A phenylalanine sat in a glycine-flanked loop of the bacterial toxin HigB-2, within a site that also held a run of acidic residues and several basic ones. This toxin was the target, and the binder was an antibody Fv. Every structure and outcome described here came from computation, and none was measured in an experiment.

Target: MKFKTTSVFDKRIKKLLTEEEHTQMRQALADNPGFGVVMKNTGGVRKLRWAVGKKGKSGGARIIYYWHNAETENDEIYLLFAFLKKEQDNLTGKQKVELKKFIESEYKYEQDNE

Starting design: VH: EVQLVESGGGLIQPGGSLRLSCVVSGFTLSRHWMSWIRQAPGKGLEWVSVIYRSGSTSYADSVKGRFTISRDSSQNTLYLQMNSLRAEDTAVYYCARGPNYFRAWGQGTLVTVSS VL: DIQMTQSPSPLSASVGDRVTITCQASQDGGGPVNWYQQKPGKAPKLLIHDADTLEAGVPSRFSGSGSGTDFTFTISSLQPEDIATYYCQQSTMYSVTFGGGTKVEIK

Numbering is sequential along each chain, and binder residues are labelled heavy or light.

At the start, heavy Arg31 hydrogen-bonded to the backbone of target Ala70, Glu71 and Glu73, and heavy Arg53 formed a salt bridge with target Asp75. Heavy Trp33 bonded to the backbone of target Asp31 and lay against target Pro33 and Trp67, with heavy Tyr52 and Asn100 also engaging the site. Light Met93 rested on target Ala28, Asn32 and Phe35, while light Asp28 and Asp52 paired with target Arg49 and Lys40, respectively. Each round mutated the best design so far, called the parent.

## Round 1: heavy Asn100

Heavy Asn100Tyr ranked far lower than the parent. In CDR-H3, the asparagine had hydrogen-bonded to target Asn32 and the backbone of target Gly34. The variant could not be placed reliably on the target, but a bulky ring probably could not replace a small amide so close to the backbone.

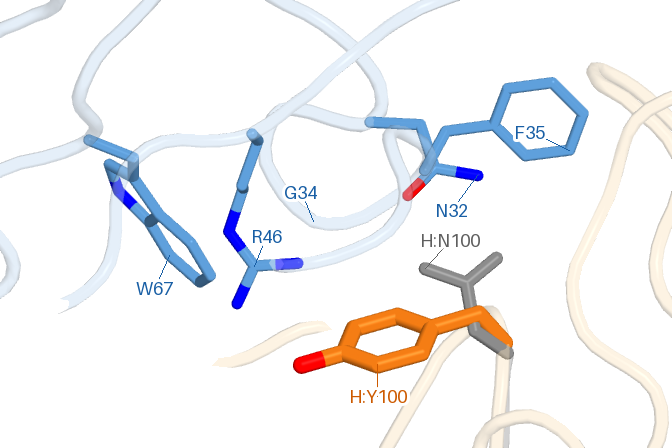
Heavy Asn100Tyr, with the old side chain gray, the new one orange, and target residues including Asn32, Gly34 and Phe35 blue. These views use one predicted model apiece and draw its polar contacts as dashes; some don't hold up in repeat predictions, and the text doesn't count them.

## Round 2: heavy Tyr52, light Gly31 and Asp50

Heavy Tyr52Arg with light Gly31Leu/Asp50Glu also ranked far lower. The tyrosine had leaned on target Asp31, while the glycine had grazed target Phe35 and the aspartate target Val37 and Val38. No dependable pose emerged, and the loss could not be assigned to one mutation.

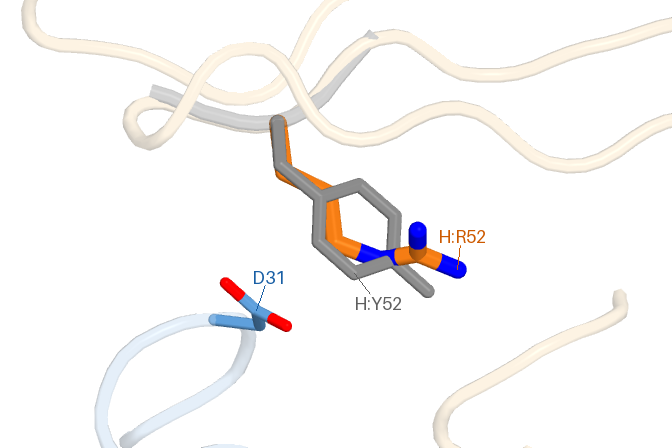
Heavy Tyr52Arg, laid onto the parent's pose beside target Asp31.

## Round 3: light Thr92

Light Thr92Gly ranked higher and became the parent. The CDR-L3 threonine had only brushed target Asn32 and Phe35, whereas glycine hydrogen-bonded to that asparagine through its backbone. Removing a branched side chain may have let the loop settle closer. Heavy Arg31 traded its bond to target Glu71 for packing against Glu73, and light Asp52 lost its salt bridge.

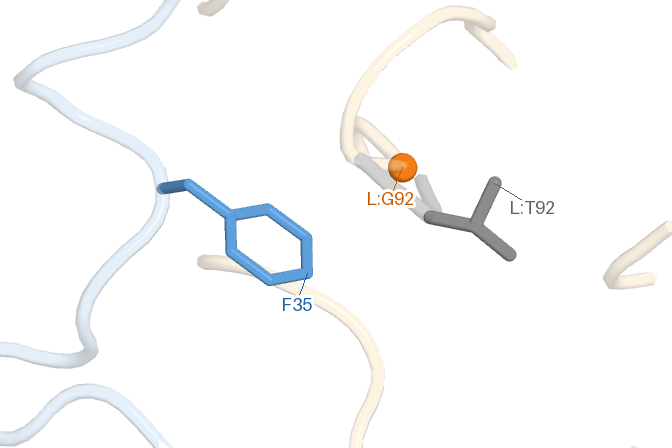
Light Thr92Gly beside target Phe35.

## Round 4: light Glu55

With light Glu55Ala the design ranked higher again, and the mutation was kept. Neither residue made lasting target contact from this CDR-L2 position, although heavy Pro99 gained packing against target Trp67. The effect was presumably indirect, and the contacts did not reveal its route.

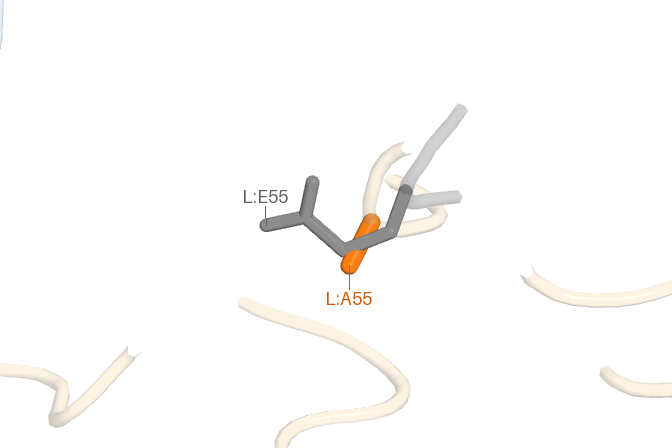
Light Glu55Ala, with no target residue near enough to draw.

## Round 5: heavy Arg103, light Gly31 and Gly92

Combining heavy Arg103Lys with light Gly31Gln/Gly92Ser gave a design that ranked far lower. The glutamine lay against target Phe35 and bonded to its backbone, but the lysine lost arginine's salt bridge to target Glu71, and the serine lost glycine's bond to target Asn32. The binder shifted, breaking contacts from heavy Thr28, Arg31 and His32 to target Glu73. Those losses apparently outweighed new contacts with target Asp31, Asn32 and Asp75.

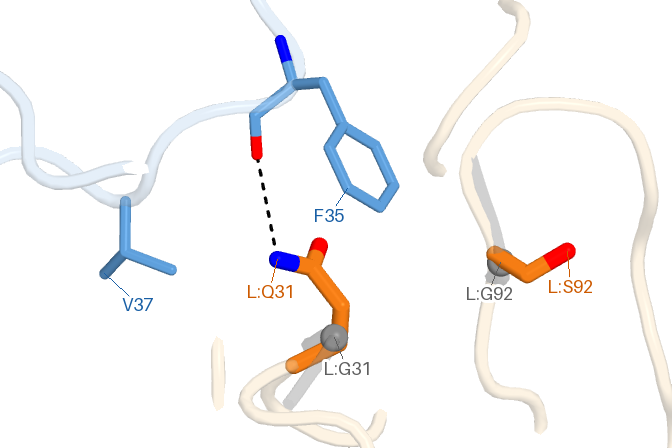
Light Gly31Gln/Gly92Ser near target Phe35 and Val37, with the parent laid onto the new pose.

## Round 6: heavy Arg103, light Met93 and Tyr94

Heavy Arg103Lys with light Met93Pro/Tyr94Arg ranked lower. This time lysine kept the salt bridge to target Glu71, and the new arginine added one to target Asp31. Proline retained the backbone bond to target Asn32 and contact with Phe35, but lacked methionine's packing against target Ala28 and Asn32. Heavy Pro99 also left target Trp67. The lost packing may have cost more than the extra charge pair supplied.

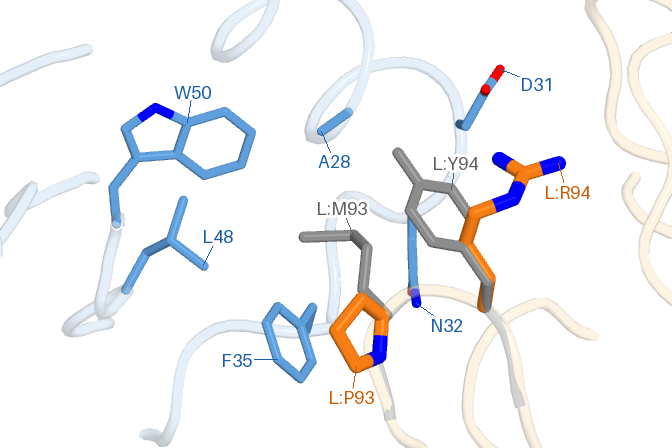
Light Met93Pro/Tyr94Arg among target residues including Ala28, Asp31, Asn32 and Phe35.

## Round 7: light Ser91

On its own, light Ser91Tyr ranked far lower. The ring pressed against target Phe35, which serine had scarcely reached, but the binder moved and heavy Thr28, Arg31 and His32 again lost contacts with target Glu73. Despite gains elsewhere, making room for bulk in CDR-L3 seemed to unseat CDR-H1.

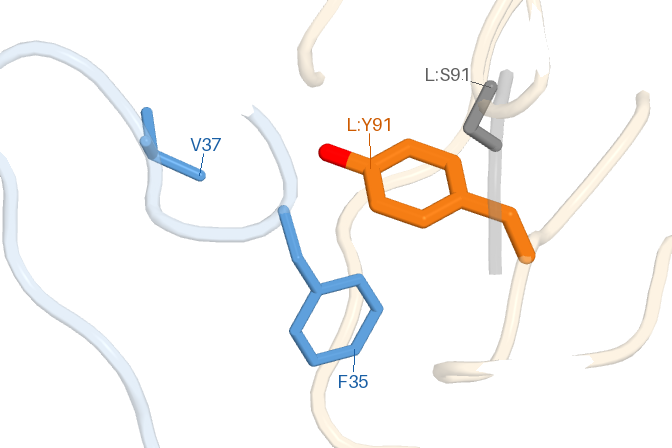
Light Ser91Tyr beside target Phe35 and Val37.

## Round 8: light Gly31

Light Gly31Tyr ranked about level with the parent and was not kept. In CDR-L1, tyrosine turned a glancing contact with target Phe35 into packing, and light Pro32 gained target Gly36 and Val37. Meanwhile, light Met93 exchanged its contacts with target Ala28 and Asn32 for one with Trp50. Gains and losses appeared to cancel.

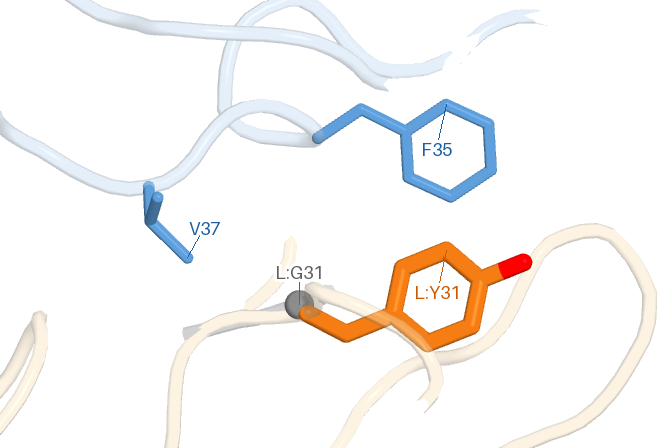
Light Gly31Tyr beside target Phe35 and Val37.

## Round 9: heavy His32 and Tyr101, light Gly29

Heavy His32Phe/Tyr101Trp with light Gly29Leu ranked higher, and all three were carried forward. Phenylalanine gave up histidine's hydrogen bond to target Glu73 but spread across target Glu71, Thr72 and Glu73. Tryptophan preserved tyrosine's packing and hydrogen bond with target Glu71 while also reaching target Trp67. The leucine, like glycine, only skimmed target Phe35 and Arg49.

Heavy Trp33 lost its contacts, while heavy Ser54, heavy Pro99 and light Pro32 gained target Asp31, Pro33 and Gly34, respectively. Aromatic faces can cover the carbon portions of glutamates, so the two rings were plausible sources of the gain, though neither was tested alone.

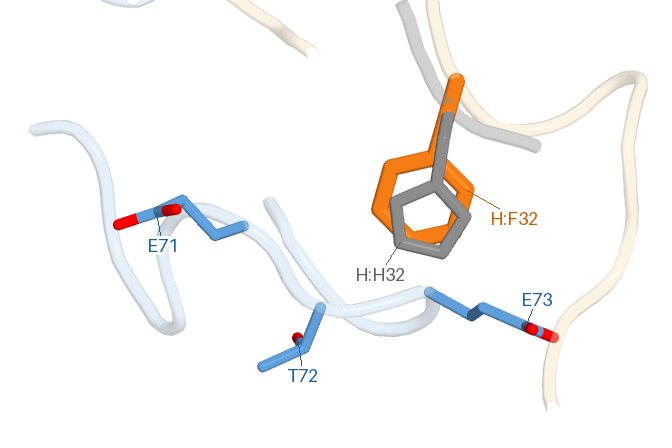
Heavy His32Phe beside target Glu71, Thr72 and Glu73.

## Round 10: heavy Phe27, Phe32 and Trp101

The heavy Phe27Tyr/Phe32Leu/Trp101Asn variant ranked lower. Neither leucine nor asparagine held the target steadily, and heavy position 27 remained peripheral. As the pose changed, heavy Trp33 recovered its old contacts, but heavy Thr28 and Ser54 lost bonds to target Glu73 and Asp31, respectively. The smaller side chains probably could not span the surface the rings had covered.

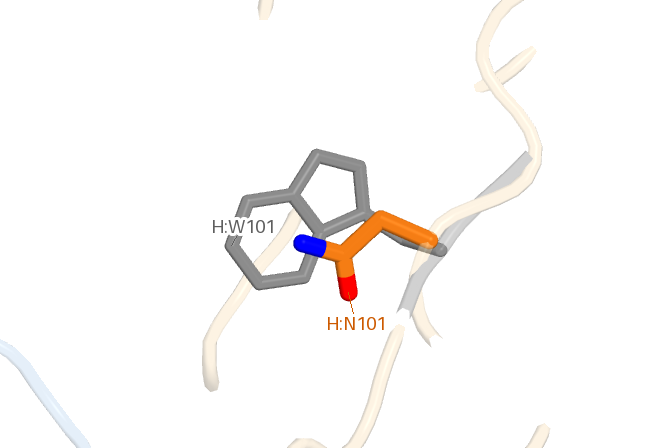
Heavy Trp101Asn, with the parent laid onto the new pose and no target residue near enough to draw.

## Round 11: heavy Arg31 and Tyr52, light Leu29

Heavy Arg31Lys/Tyr52Phe with light Leu29Asp left the ranking essentially unchanged, so the parent stayed. Lysine still lay against target Glu73 and phenylalanine against target Asp31, suggesting that neither arginine's guanidinium nor tyrosine's hydroxyl was essential. The aspartate remained marginal, forming no salt bridge with nearby target Arg49. Light Gly92 regained its bond to target Asn32, which had lapsed in the parent.

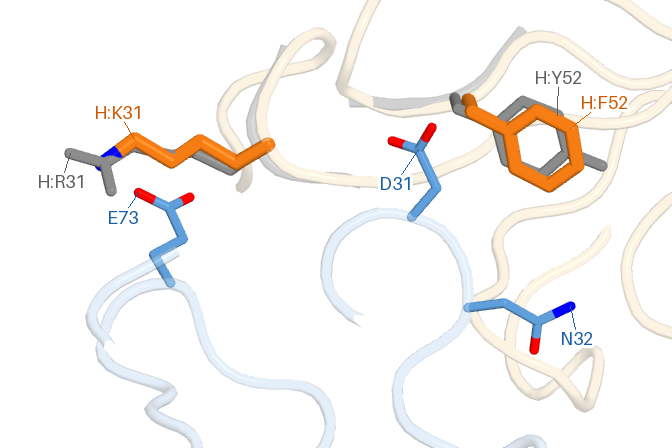
Heavy Arg31Lys/Tyr52Phe with target Asp31, Asn32 and Glu73.

## Round 12: light Gly92

Light Gly92Trp ranked lower. Glycine had sat lightly against target Asn32 and Phe35, whereas tryptophan reached target Arg49. Heavy Trp33 regained some contacts, but heavy Phe32 lost target Glu71, heavy Pro99 lost target Pro33, and heavy Ser54 lost its backbone bond to target Asp31. Bulk here seemed to disturb the other chain's fit.

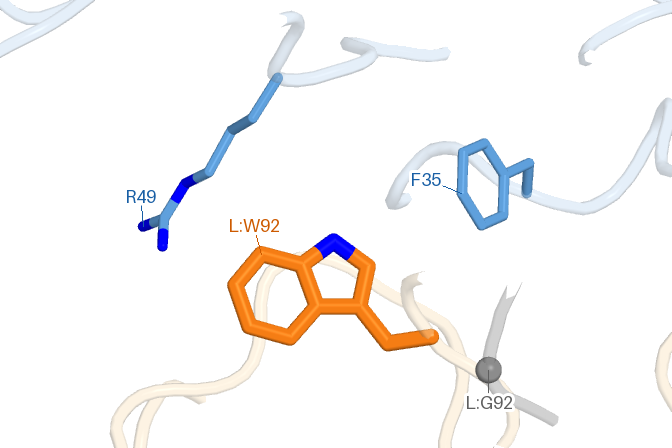
Light Gly92Trp beside target Phe35 and Arg49.

## Round 13: heavy Ser56

The ranking hardly moved with heavy Ser56His, which was not retained. Both side chains merely grazed target Asp31, as might be expected of a tolerant position at the rim of the interface.

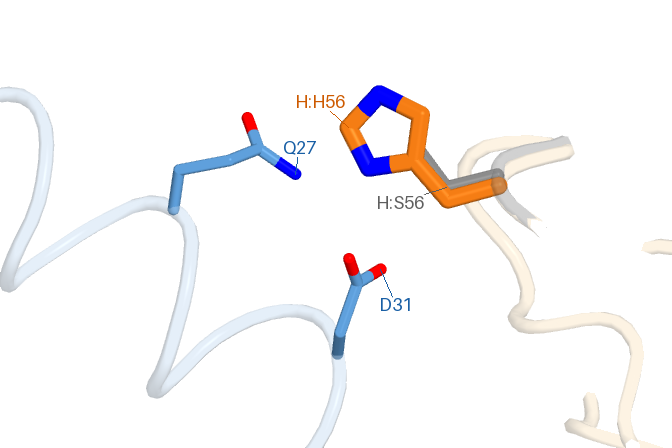
Heavy Ser56His near target Gln27 and Asp31.

## Round 14: heavy Arg53 and Arg103, light Gly30

Together, heavy Arg53Ile/Arg103Asn and light Gly30Ser ranked far lower. Isoleucine abolished the salt bridge to target Asp75, and asparagine reduced the one with target Glu71 to a hydrogen bond. Serine kept glycine's faint contacts. Removing two positive charges facing an acidic loop was the likeliest cause, although the mutations were not separated.

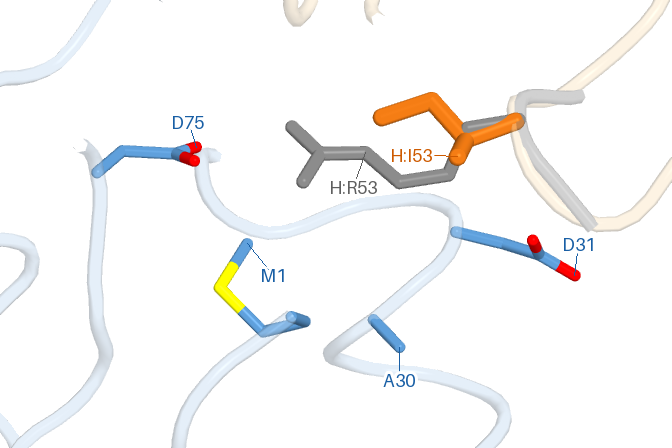
Heavy Arg53Ile with target Met1, Ala30, Asp31 and Asp75.

## Round 15: heavy Phe32 and Tyr52, light Gly31

Heavy Phe32Ile/Tyr52Phe with light Gly31Asp ranked far lower than the parent. Isoleucine lost the ring's hold on target Glu71 through Glu73, heavy Phe52 stayed against target Asp31, and the new aspartate met target Phe35. Heavy Tyr52Phe had been tolerated in round 11, so suspicion fell on the missing CDR-H1 ring, the charge placed against a nonpolar side chain, or both.

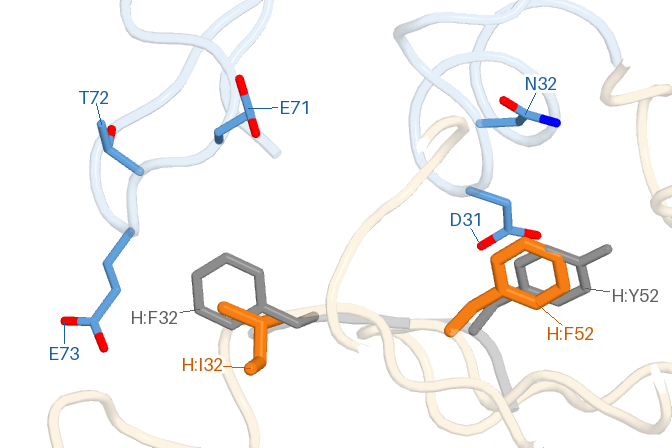
Heavy Phe32Ile/Tyr52Phe with target Asp31, Asn32, Glu71, Thr72 and Glu73.

## Round 16: light Leu29

Light Leu29Trp ranked roughly even with the parent and was set aside. Tryptophan settled against target Phe35, which leucine had only skimmed, and heavy Arg103 added packing with target Glu71. However, light Pro32 lost target Gly34, possibly offsetting those gains.

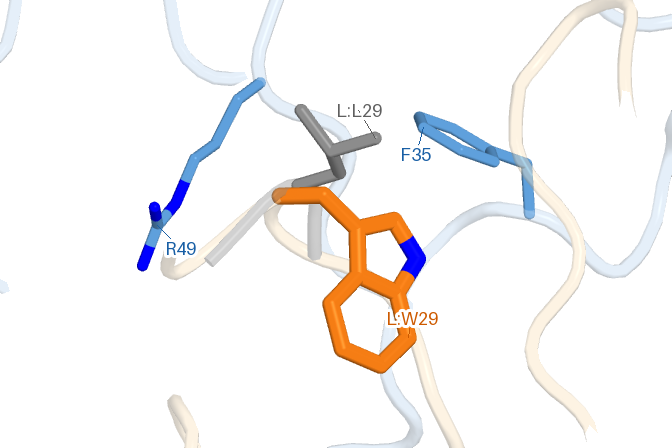
Light Leu29Trp beside target Phe35 and Arg49.

## Round 17: light Gly30

With light Gly30Leu, the design ranked lower. Glycine had lain loosely beside target Phe35, Gly36, Val37 and Arg49. Leucine pressed against target Phe35 and Arg49, but light Asp28 lost its salt bridge to that arginine, and heavy Ser54 its backbone bond to target Asp31. The added side chain may have crowded out a more useful charge pair.

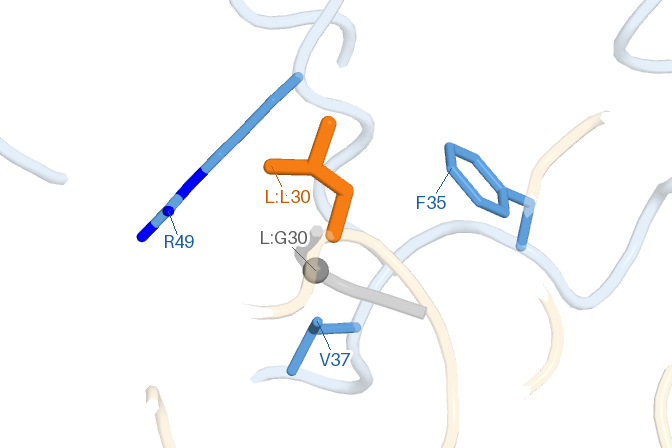
Light Gly30Leu beside target Phe35, Val37 and Arg49.

## The design and its lessons

The best design was the one from round 9, which ranked far higher than the start and had a confidently predicted interface. It carried heavy His32Phe/Tyr101Trp and light Gly29Leu/Glu55Ala/Thr92Gly.

Final design: VH: EVQLVESGGGLIQPGGSLRLSCVVSGFTLSRFWMSWIRQAPGKGLEWVSVIYRSGSTSYADSVKGRFTISRDSSQNTLYLQMNSLRAEDTAVYYCARGPNWFRAWGQGTLVTVSS VL: DIQMTQSPSPLSASVGDRVTITCQASQDLGGPVNWYQQKPGKAPKLLIHDADTLAAGVPSRFSGSGSGTDFTFTISSLQPEDIATYYCQQSGMYSVTFGGGTKVEIK

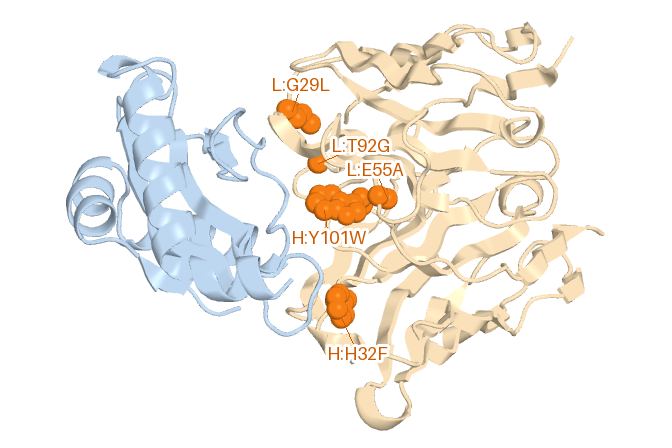
The final complex, with the target pale blue, the binder pale orange, and side chains that differ from the start as orange spheres.

At the target's acidic loop, the predictions favored aromatic packing combined with positive charge. Heavy Phe32 covered target Glu71 through Glu73, heavy Trp101 spanned target Trp67 and Glu71, and heavy Thr28 bonded to target Glu73. Heavy Arg53 and Arg103 paired with target Asp75 and Glu71, respectively. Variants stripped of those rings or charges ranked lower, though always with other mutations present.

Around target Asn32 through Phe35, the predictions favored a close fit: a small amide at heavy position 100, small residues at light positions 30, 91 and 92, and probably a flexible nonpolar side chain such as light Met93. Light Asp28 and Asp50 supplied negative partners for target Arg49 and Arg46, and alanine was preferred to glutamate at light position 55. Heavy position 56 and light position 29 tolerated variety.

The main thing to avoid was light-chain bulk that displaced existing contacts. Larger side chains that reached target Phe35 never raised the ranking, and predicted binding was best when the contacts with both the acidic loop and target Arg49 stayed intact.